The target was the anti-sigma factor antagonist from Lentzea.

Target sequence: MRMSEHVPDVPDSVTATEVDGVPVVRVTGEVDEHTVEPIRSALTAQFDRHSPAIVLDLCATTFFGSTGLSVLVESQQRAENQDVVFAVVAPQRAVLRPMAVTGVDRVVHVHQTLPDALAAVRIQLVS

Starting minibinder: MSVVEEILELGERKFGRYEEFENLFILLLRRYGEEDGFDVEKFNREVKRRVSEAESMKEAQDALFDVIEEARRRRQ

All structures and outcomes here were predicted by computation, and none was measured.

## Variant 1: L8->I, E12->Q

Binder residues L8 and E12 sat in helix 1, and neither kept up any contact with the target. With these substitutions engineered in, the target was predicted to find the binder a tighter partner, and this became the baseline. I8 and Q12 also stayed off the target, so the contacts did not explain the gain.

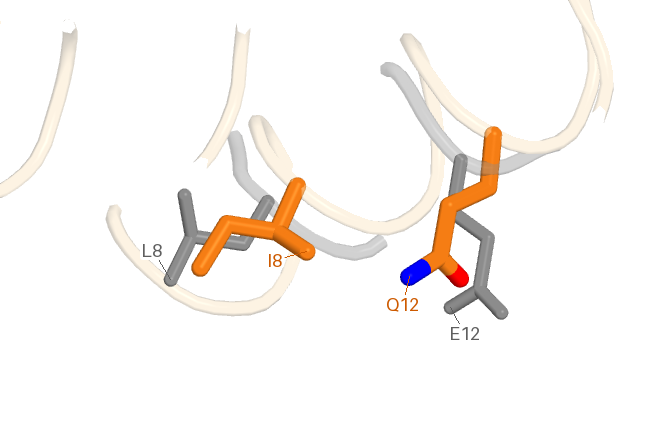
L8->I and E12->Q, with old side chains gray and new ones orange; target residues, blue in other close-ups, are too distant to appear. Dashes in these pictures mark polar contacts in a single prediction; the text follows the consensus of the predictions, so the two can differ.

## Variant 2: L28->I, F65->W

In the binder, L28 on helix 2 rested against target V101 and T102, while F65 on helix 4 covered target R97, P98 and V101. Predicted affinity declined sharply, and the baseline stayed. W65 reached target T102 as well, but I28 lost its contacts. Isoleucine's branching near the backbone may have fitted poorly, or the larger ring may have crowded the shared patch.

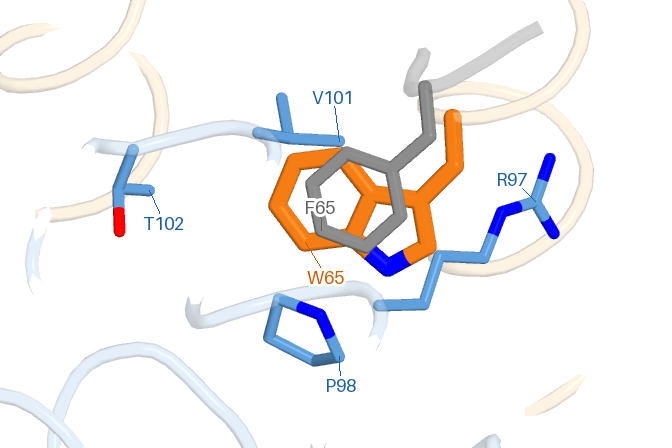
F65->W beside target R97, P98, V101 and T102.

## Variant 3: L28->M, R31->T, K58->M, D66->Y

On binder helix 2, L28 touched target V101 and shared target T102 with R31. On helix 4, K58 grazed target F63 and D66 formed a salt bridge with target R97. I'd call this set a heavy loser for predicted binding, and it was dropped. M28 and T31 held no contacts, M58 only brushed target T62, F63 and A94, and Y66 hardly reached target R97. Losing both packing and a charge pair probably hurt.

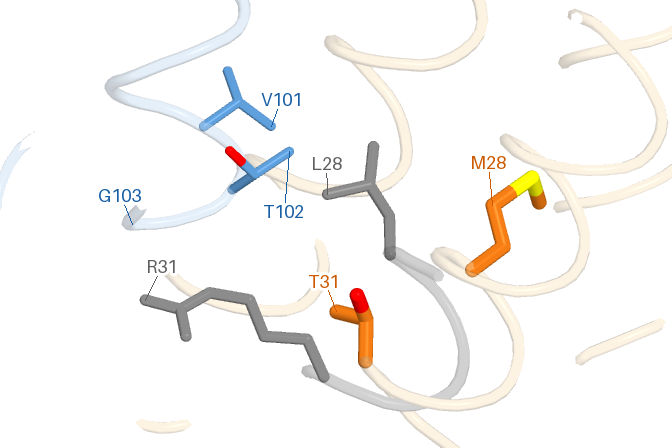
R31->T and L28->M near target V101, T102 and G103.

## Variant 4: E20->H, R31->P, F65->Y

Binder E20, in helix 2, hydrogen-bonded to the backbone of target E33, S66 and T67 and to the S66 and T67 hydroxyls. R31 leaned on target T102, and F65 on target R97, P98 and V101. The target was predicted to find this variant a far looser partner, so the baseline held. No reliable bound arrangement emerged. Histidine may have failed to replace the carboxylate's bonds, and proline may have distorted helix 2.

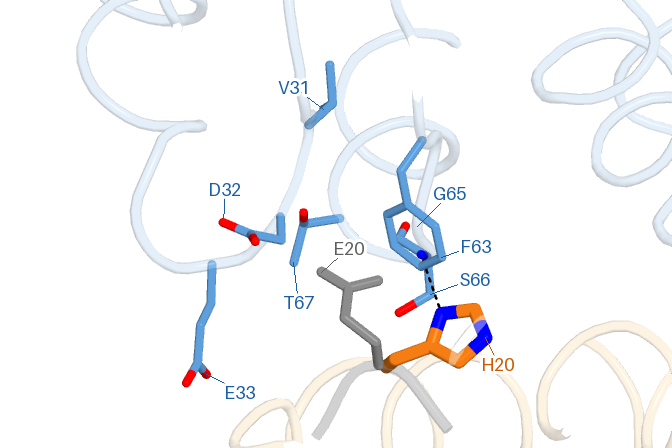
E20->H among target D32, E33, S66 and T67.

## Variant 5: R17->Y, E19->F, L28->K, Y32->L

Binder loop residue R17 and helix 2 residue E19 lay near target E33. L28 touched target V101 and T102, and Y32 hydrogen-bonded to the target's V101 backbone. Computed affinity fell steeply, and nothing was kept. The binder shifted, with Y17 against target D32 and F63, F19 and L32 out of contact, and E20 missing some backbone bonds. K28 bonded to the target's T102 backbone but approached the target's positive R106. The new contacts apparently could not offset the disruption.

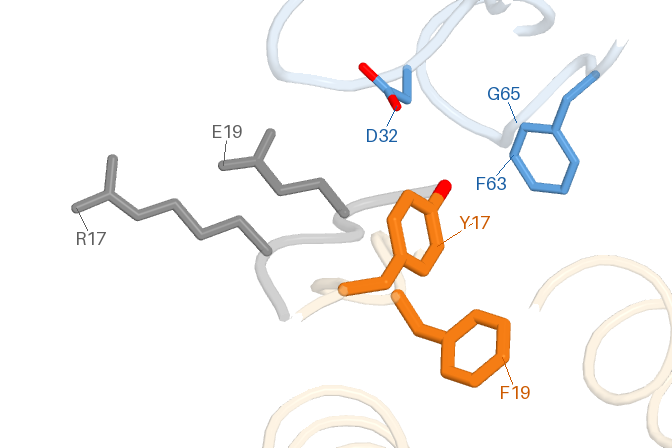
R17->Y and E19->F with target D32, F63 and G65, the old binder overlaid on the new pose.

## Variant 6: Y18->D, L27->M, N44->Y, K58->R

Binder Y18 (loop) and N44 (helix 3) had no lasting target contacts, while L27 (helix 2) met target T102 and K58 skimmed target F63. I'd call this a winner for predicted binding, and it became the baseline. M27 spanned target L69 and T102, R58 lay against target F63 and bonded to the target's T62 backbone, and Y32 gained packing against target V101. The longer reach of methionine and arginine plausibly outweighed placing D18 near target E33, though no substitution was tested alone.

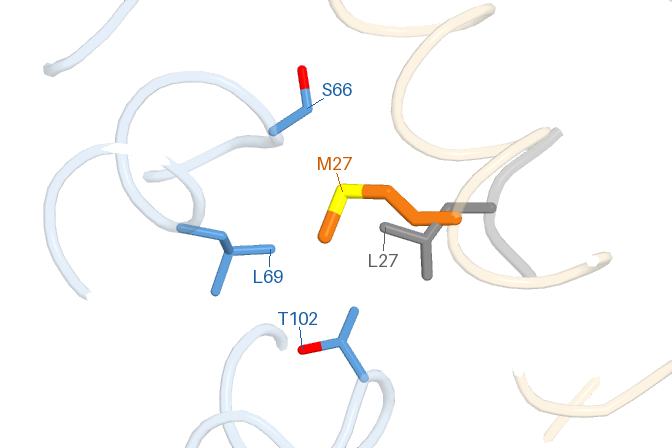
L27->M with target S66, L69 and T102.

## Variant 7: E19->G, E20->R, F65->L, D66->Y

Binder E19 brushed target E33 and S66, beside E20's hydrogen-bond network. F65 covered the patch around target P98, and D66 paired with target R97. With these substitutions, the binder was expected to be a much looser partner, and it was set aside. It could not be placed with confidence. Arginine cannot accept hydrogen bonds as a carboxylate does, making position 20 one suspect among several.

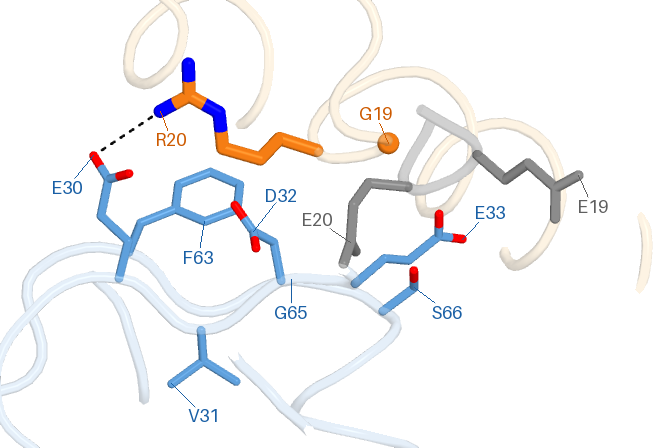
E20->R and E19->G near target E30, D32, E33 and S66.

## Variant 8: D18->Y, N23->K, R58->E

Binder D18 sat near target E33, N23 on helix 2 grazed target S66, and R58 engaged target T62 and F63. Modelled affinity declined, leaving the baseline in place. Y18 made no contact, K23 still only grazed, and E58 kept target F63 without the backbone bond. That loss, with reduced packing on target V101, may have outweighed binder R17's new salt bridges to target E30 and D32.

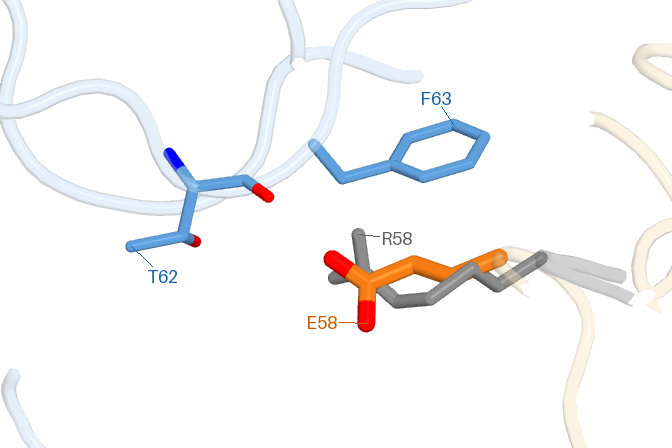
R58->E beside target T62 and F63.

## Variant 9: R58->T, Q61->K, D66->F

On binder helix 4, R58 and Q61 both lay against target F63, bonding to the target backbone at T62 and F64 respectively. D66 paired with target R97. I'd call this a big loser for predicted binding, and it went no further. No dependable complex was modelled, perhaps because polar anchors along the helix were removed together.

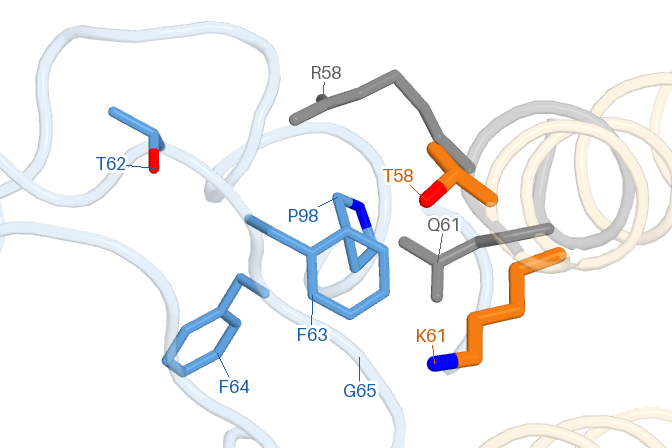
Q61->K and R58->T by target T62, F63 and F64, with the variant overlaid on the earlier pose.

## Variant 10: E19->P, E20->Q, F65->M

Binder E19 lightly touched target E33 and S66, E20 bonded to target E33, S66 and T67, and F65 covered target R97, P98 and V101. The target was predicted to find this an essentially unchanged partner, so the baseline remained. P19 rested on target E33, and M65 kept the ring's contacts. Q20 retained bonds to target S66 and T67 but lost those to the target backbone. Added packing may have compensated, and an aromatic ring at 65 appeared dispensable.

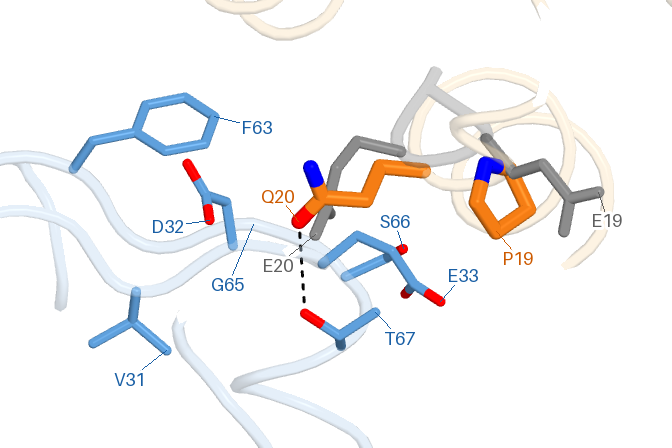
E20->Q and E19->P with target D32, E33, S66 and T67.

## Variant 11: L24->R, L28->E

On binder helix 2, L24 lightly contacted target S66, L69 and T102, and L28 pressed on target V101 and T102. Predicted affinity dropped a long way, and the pair was discarded. There was no trustworthy pose to inspect. Burying charges against this largely nonpolar surface would probably cost too much in lost hydration.

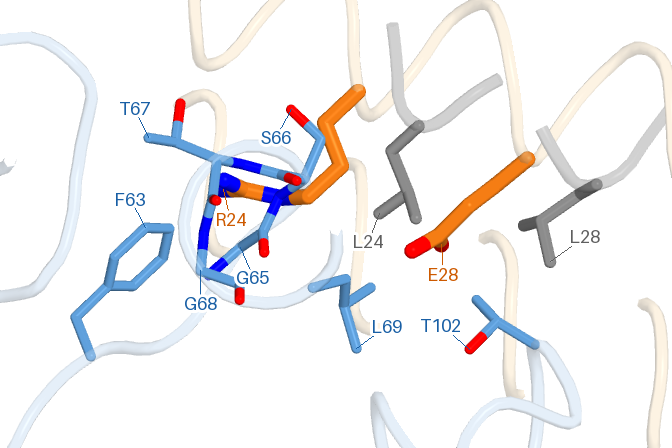
L24->R and L28->E near target S66, L69 and T102, with the variant placed on the earlier pose.

## Variant 12: R17->K, Y32->F, R58->M, I68->Y

Binder R17 skimmed target E33, Y32 and helix 4's I68 touched target V101, and R58 engaged target T62 and F63. I'd call this a loser for computed binding, and the baseline stood. K17 and Y68 kept similar contacts, but F32 disengaged, M58 held only target F63, and M27 left target T102. Neither phenylalanine nor methionine has a side-chain donor, so the lost bonds to the target's V101 and T62 backbone were a likely cost.

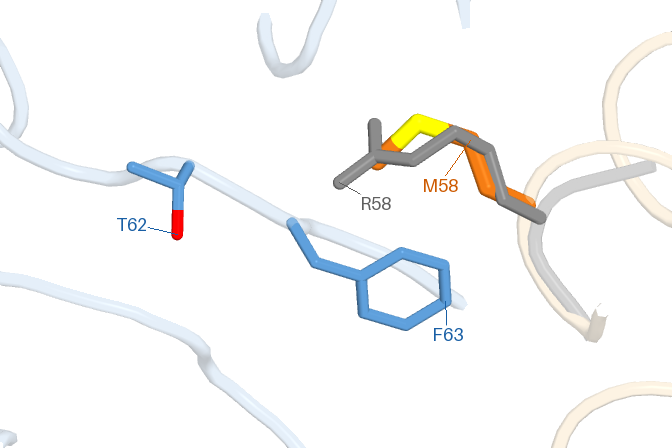
R58->M next to target T62 and F63.

## Variant 13: E20->Q, M27->K, Y32->Q

Binder E20 bonded around target S66, M27 spanned target L69 and T102, and Y32 held target V101. Engineered this way, the binder was predicted to be a far looser partner and was not kept. Its placement was uncertain. Since Q20 had been tolerated in variant 10, albeit in different company, suspicion fell more on the lost nonpolar packing at 27 and 32.

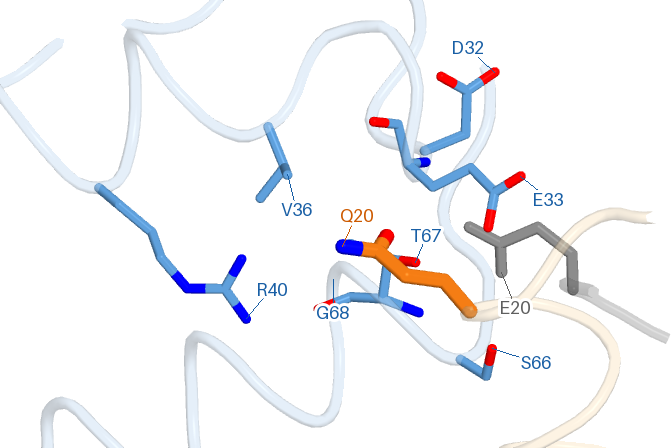
E20->Q near target D32, E33, S66 and T67, with the variant superimposed on the earlier pose.

## Variant 14: E20->G, N23->D, M27->L, R58->K

Binder E20 supplied its hydrogen-bond network, N23 brushed target S66, M27 met target L69 and T102, and R58 met target T62 and F63. Expected affinity declined, and the baseline was retained. G20 scarcely reached target S66, D23 had no contact, and L27 lost target L69. K58 traded the backbone bond for a salt bridge with target E30, which seemingly could not make up for these losses.

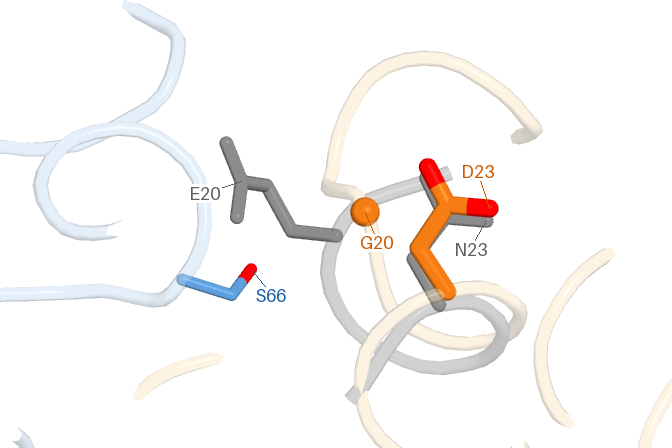
E20->G and N23->D with target S66, the old binder overlaid on the new pose.

## Variant 15: E19->K, E20->D, F65->I

Binder E19 grazed target E33 and S66, E20 bonded to target E33, S66 and T67, and F65 lay over target R97, P98 and V101. I'd call this a winner for modelled binding, and it became the baseline. D20 preserved the bonds to the target backbone and added packing on target G65, despite nearby target acids D32 and E33. K19's backbone bonded to target E33, I65 kept the same patch, and D18 reached target H34. A shorter carboxylate may have seated more snugly while lysine eased repulsion, but their effects were not separated.

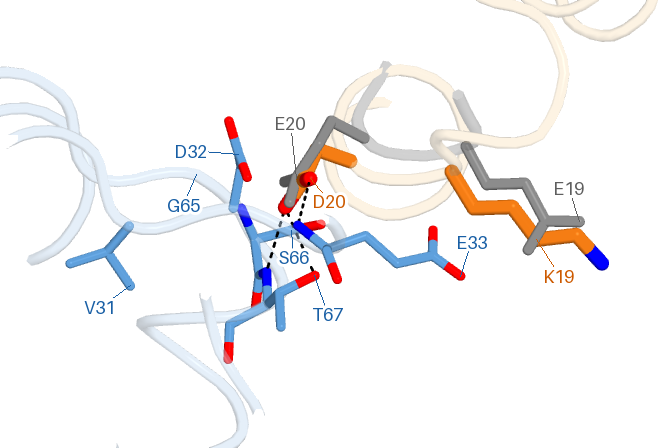
E20->D and E19->K among target D32, E33, G65, S66 and T67.

## Variant 16: R17->H, D20->R

Binder R17 just reached target E33, while D20 bonded to the backbone of target E33, S66 and T67. The target was predicted to find this a much looser partner, so the baseline stayed. H17 made no contact, and R20 formed salt bridges with target E30 and D32 but gave up the backbone bonds. This suggested that accepting hydrogen bonds mattered more here than complementing the nearby charge.

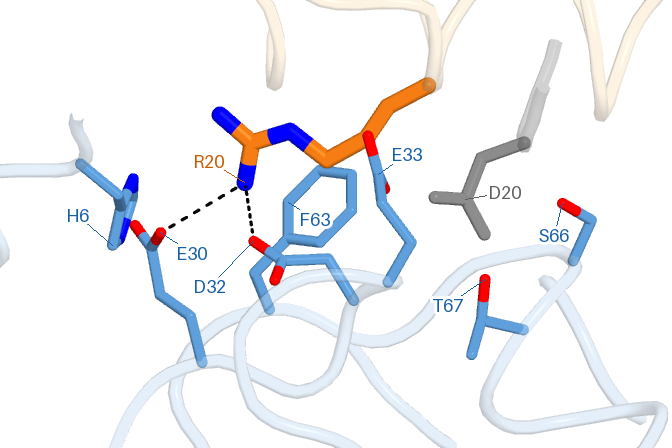
D20->R with target E30, D32, E33, F63, S66 and T67.

## Variant 17: Q61->M, R72->L

On binder helix 4, Q61 rested on target F63 and bonded to the target's F64 backbone, while R72 had no regular contact. Computed affinity declined, and neither substitution was carried forward. M61 kept the packing without the bond, L72 stayed clear, and binder D62 lost its salt bridge to target R97. The glutamine amide probably helped position this helix.

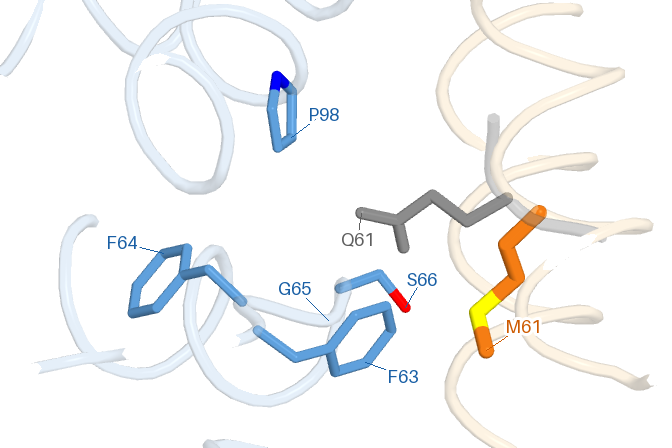
Q61->M beside target F63, F64, G65 and P98.

## Variant 18: D18->Q, K19->I, L24->A, E69->D

Binder D18 touched target H34, K19's backbone bonded to target E33, L24 skimmed target S66, L69 and T102, and E69 on helix 4 paired with target R97. I'd call this a major loser for predicted binding, and the baseline held. Without a credible pose, contacts could not explain it. Alanine may have left a cavity, or the shorter acid may have fallen short of target R97.

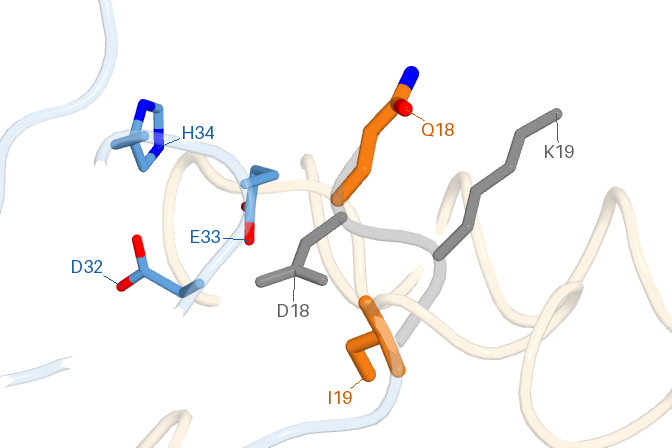
D18->Q and K19->I near target D32, E33 and H34.

## The best design and what the predictions favored

Variant 15 was the overall best, with predicted binding far better than the start. It carried L8->I, E12->Q, Y18->D, E19->K, E20->D, L27->M, N44->Y, K58->R and F65->I.

Final sequence: MSVVEEIIELGQRKFGRDKDFENLFIMLLRRYGEEDGFDVEKFYREVKRRVSEAESMREAQDALIDVIEEARRRRQ

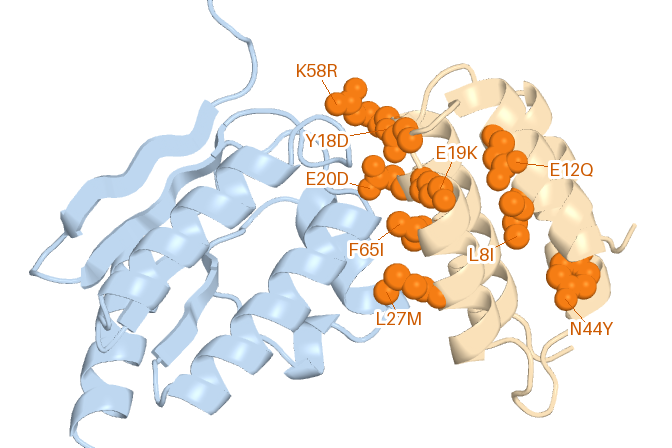
The final complex, with the target pale blue, the binder pale orange and side chains that differ from the start as orange spheres.

The predictions favored a hydrogen-bond acceptor at binder position 20, facing target E33 and the helix beginning at target S66 and T67. Aspartate featured in the best design, glutamate also served, and glutamine was tolerated in one combination. Along binder helix 2, they favored nonpolar L24, M27 and L28 toward target L69, V101 and T102, with R31 and Y32 adding packing and bonds to the target's V101 backbone.

On binder helix 4, the preferred arrangement put M57, R58 and Q61 against target F63, with Q61's amide bonded to the target's F64 backbone. A moderately sized nonpolar residue at 65 covered target R97, P98 and V101, with binder I68 alongside, while binder acids D62, D66 and E69 paired with target R97.

The predictions argued against arginine, histidine or glycine at binder position 20, charges at 24, 27 or 28, larger aromatics at 65, and replacing L28, Y32, Q61 or D66. All of these came bundled with other substitutions, so they were trends across variants, with no single effect isolated.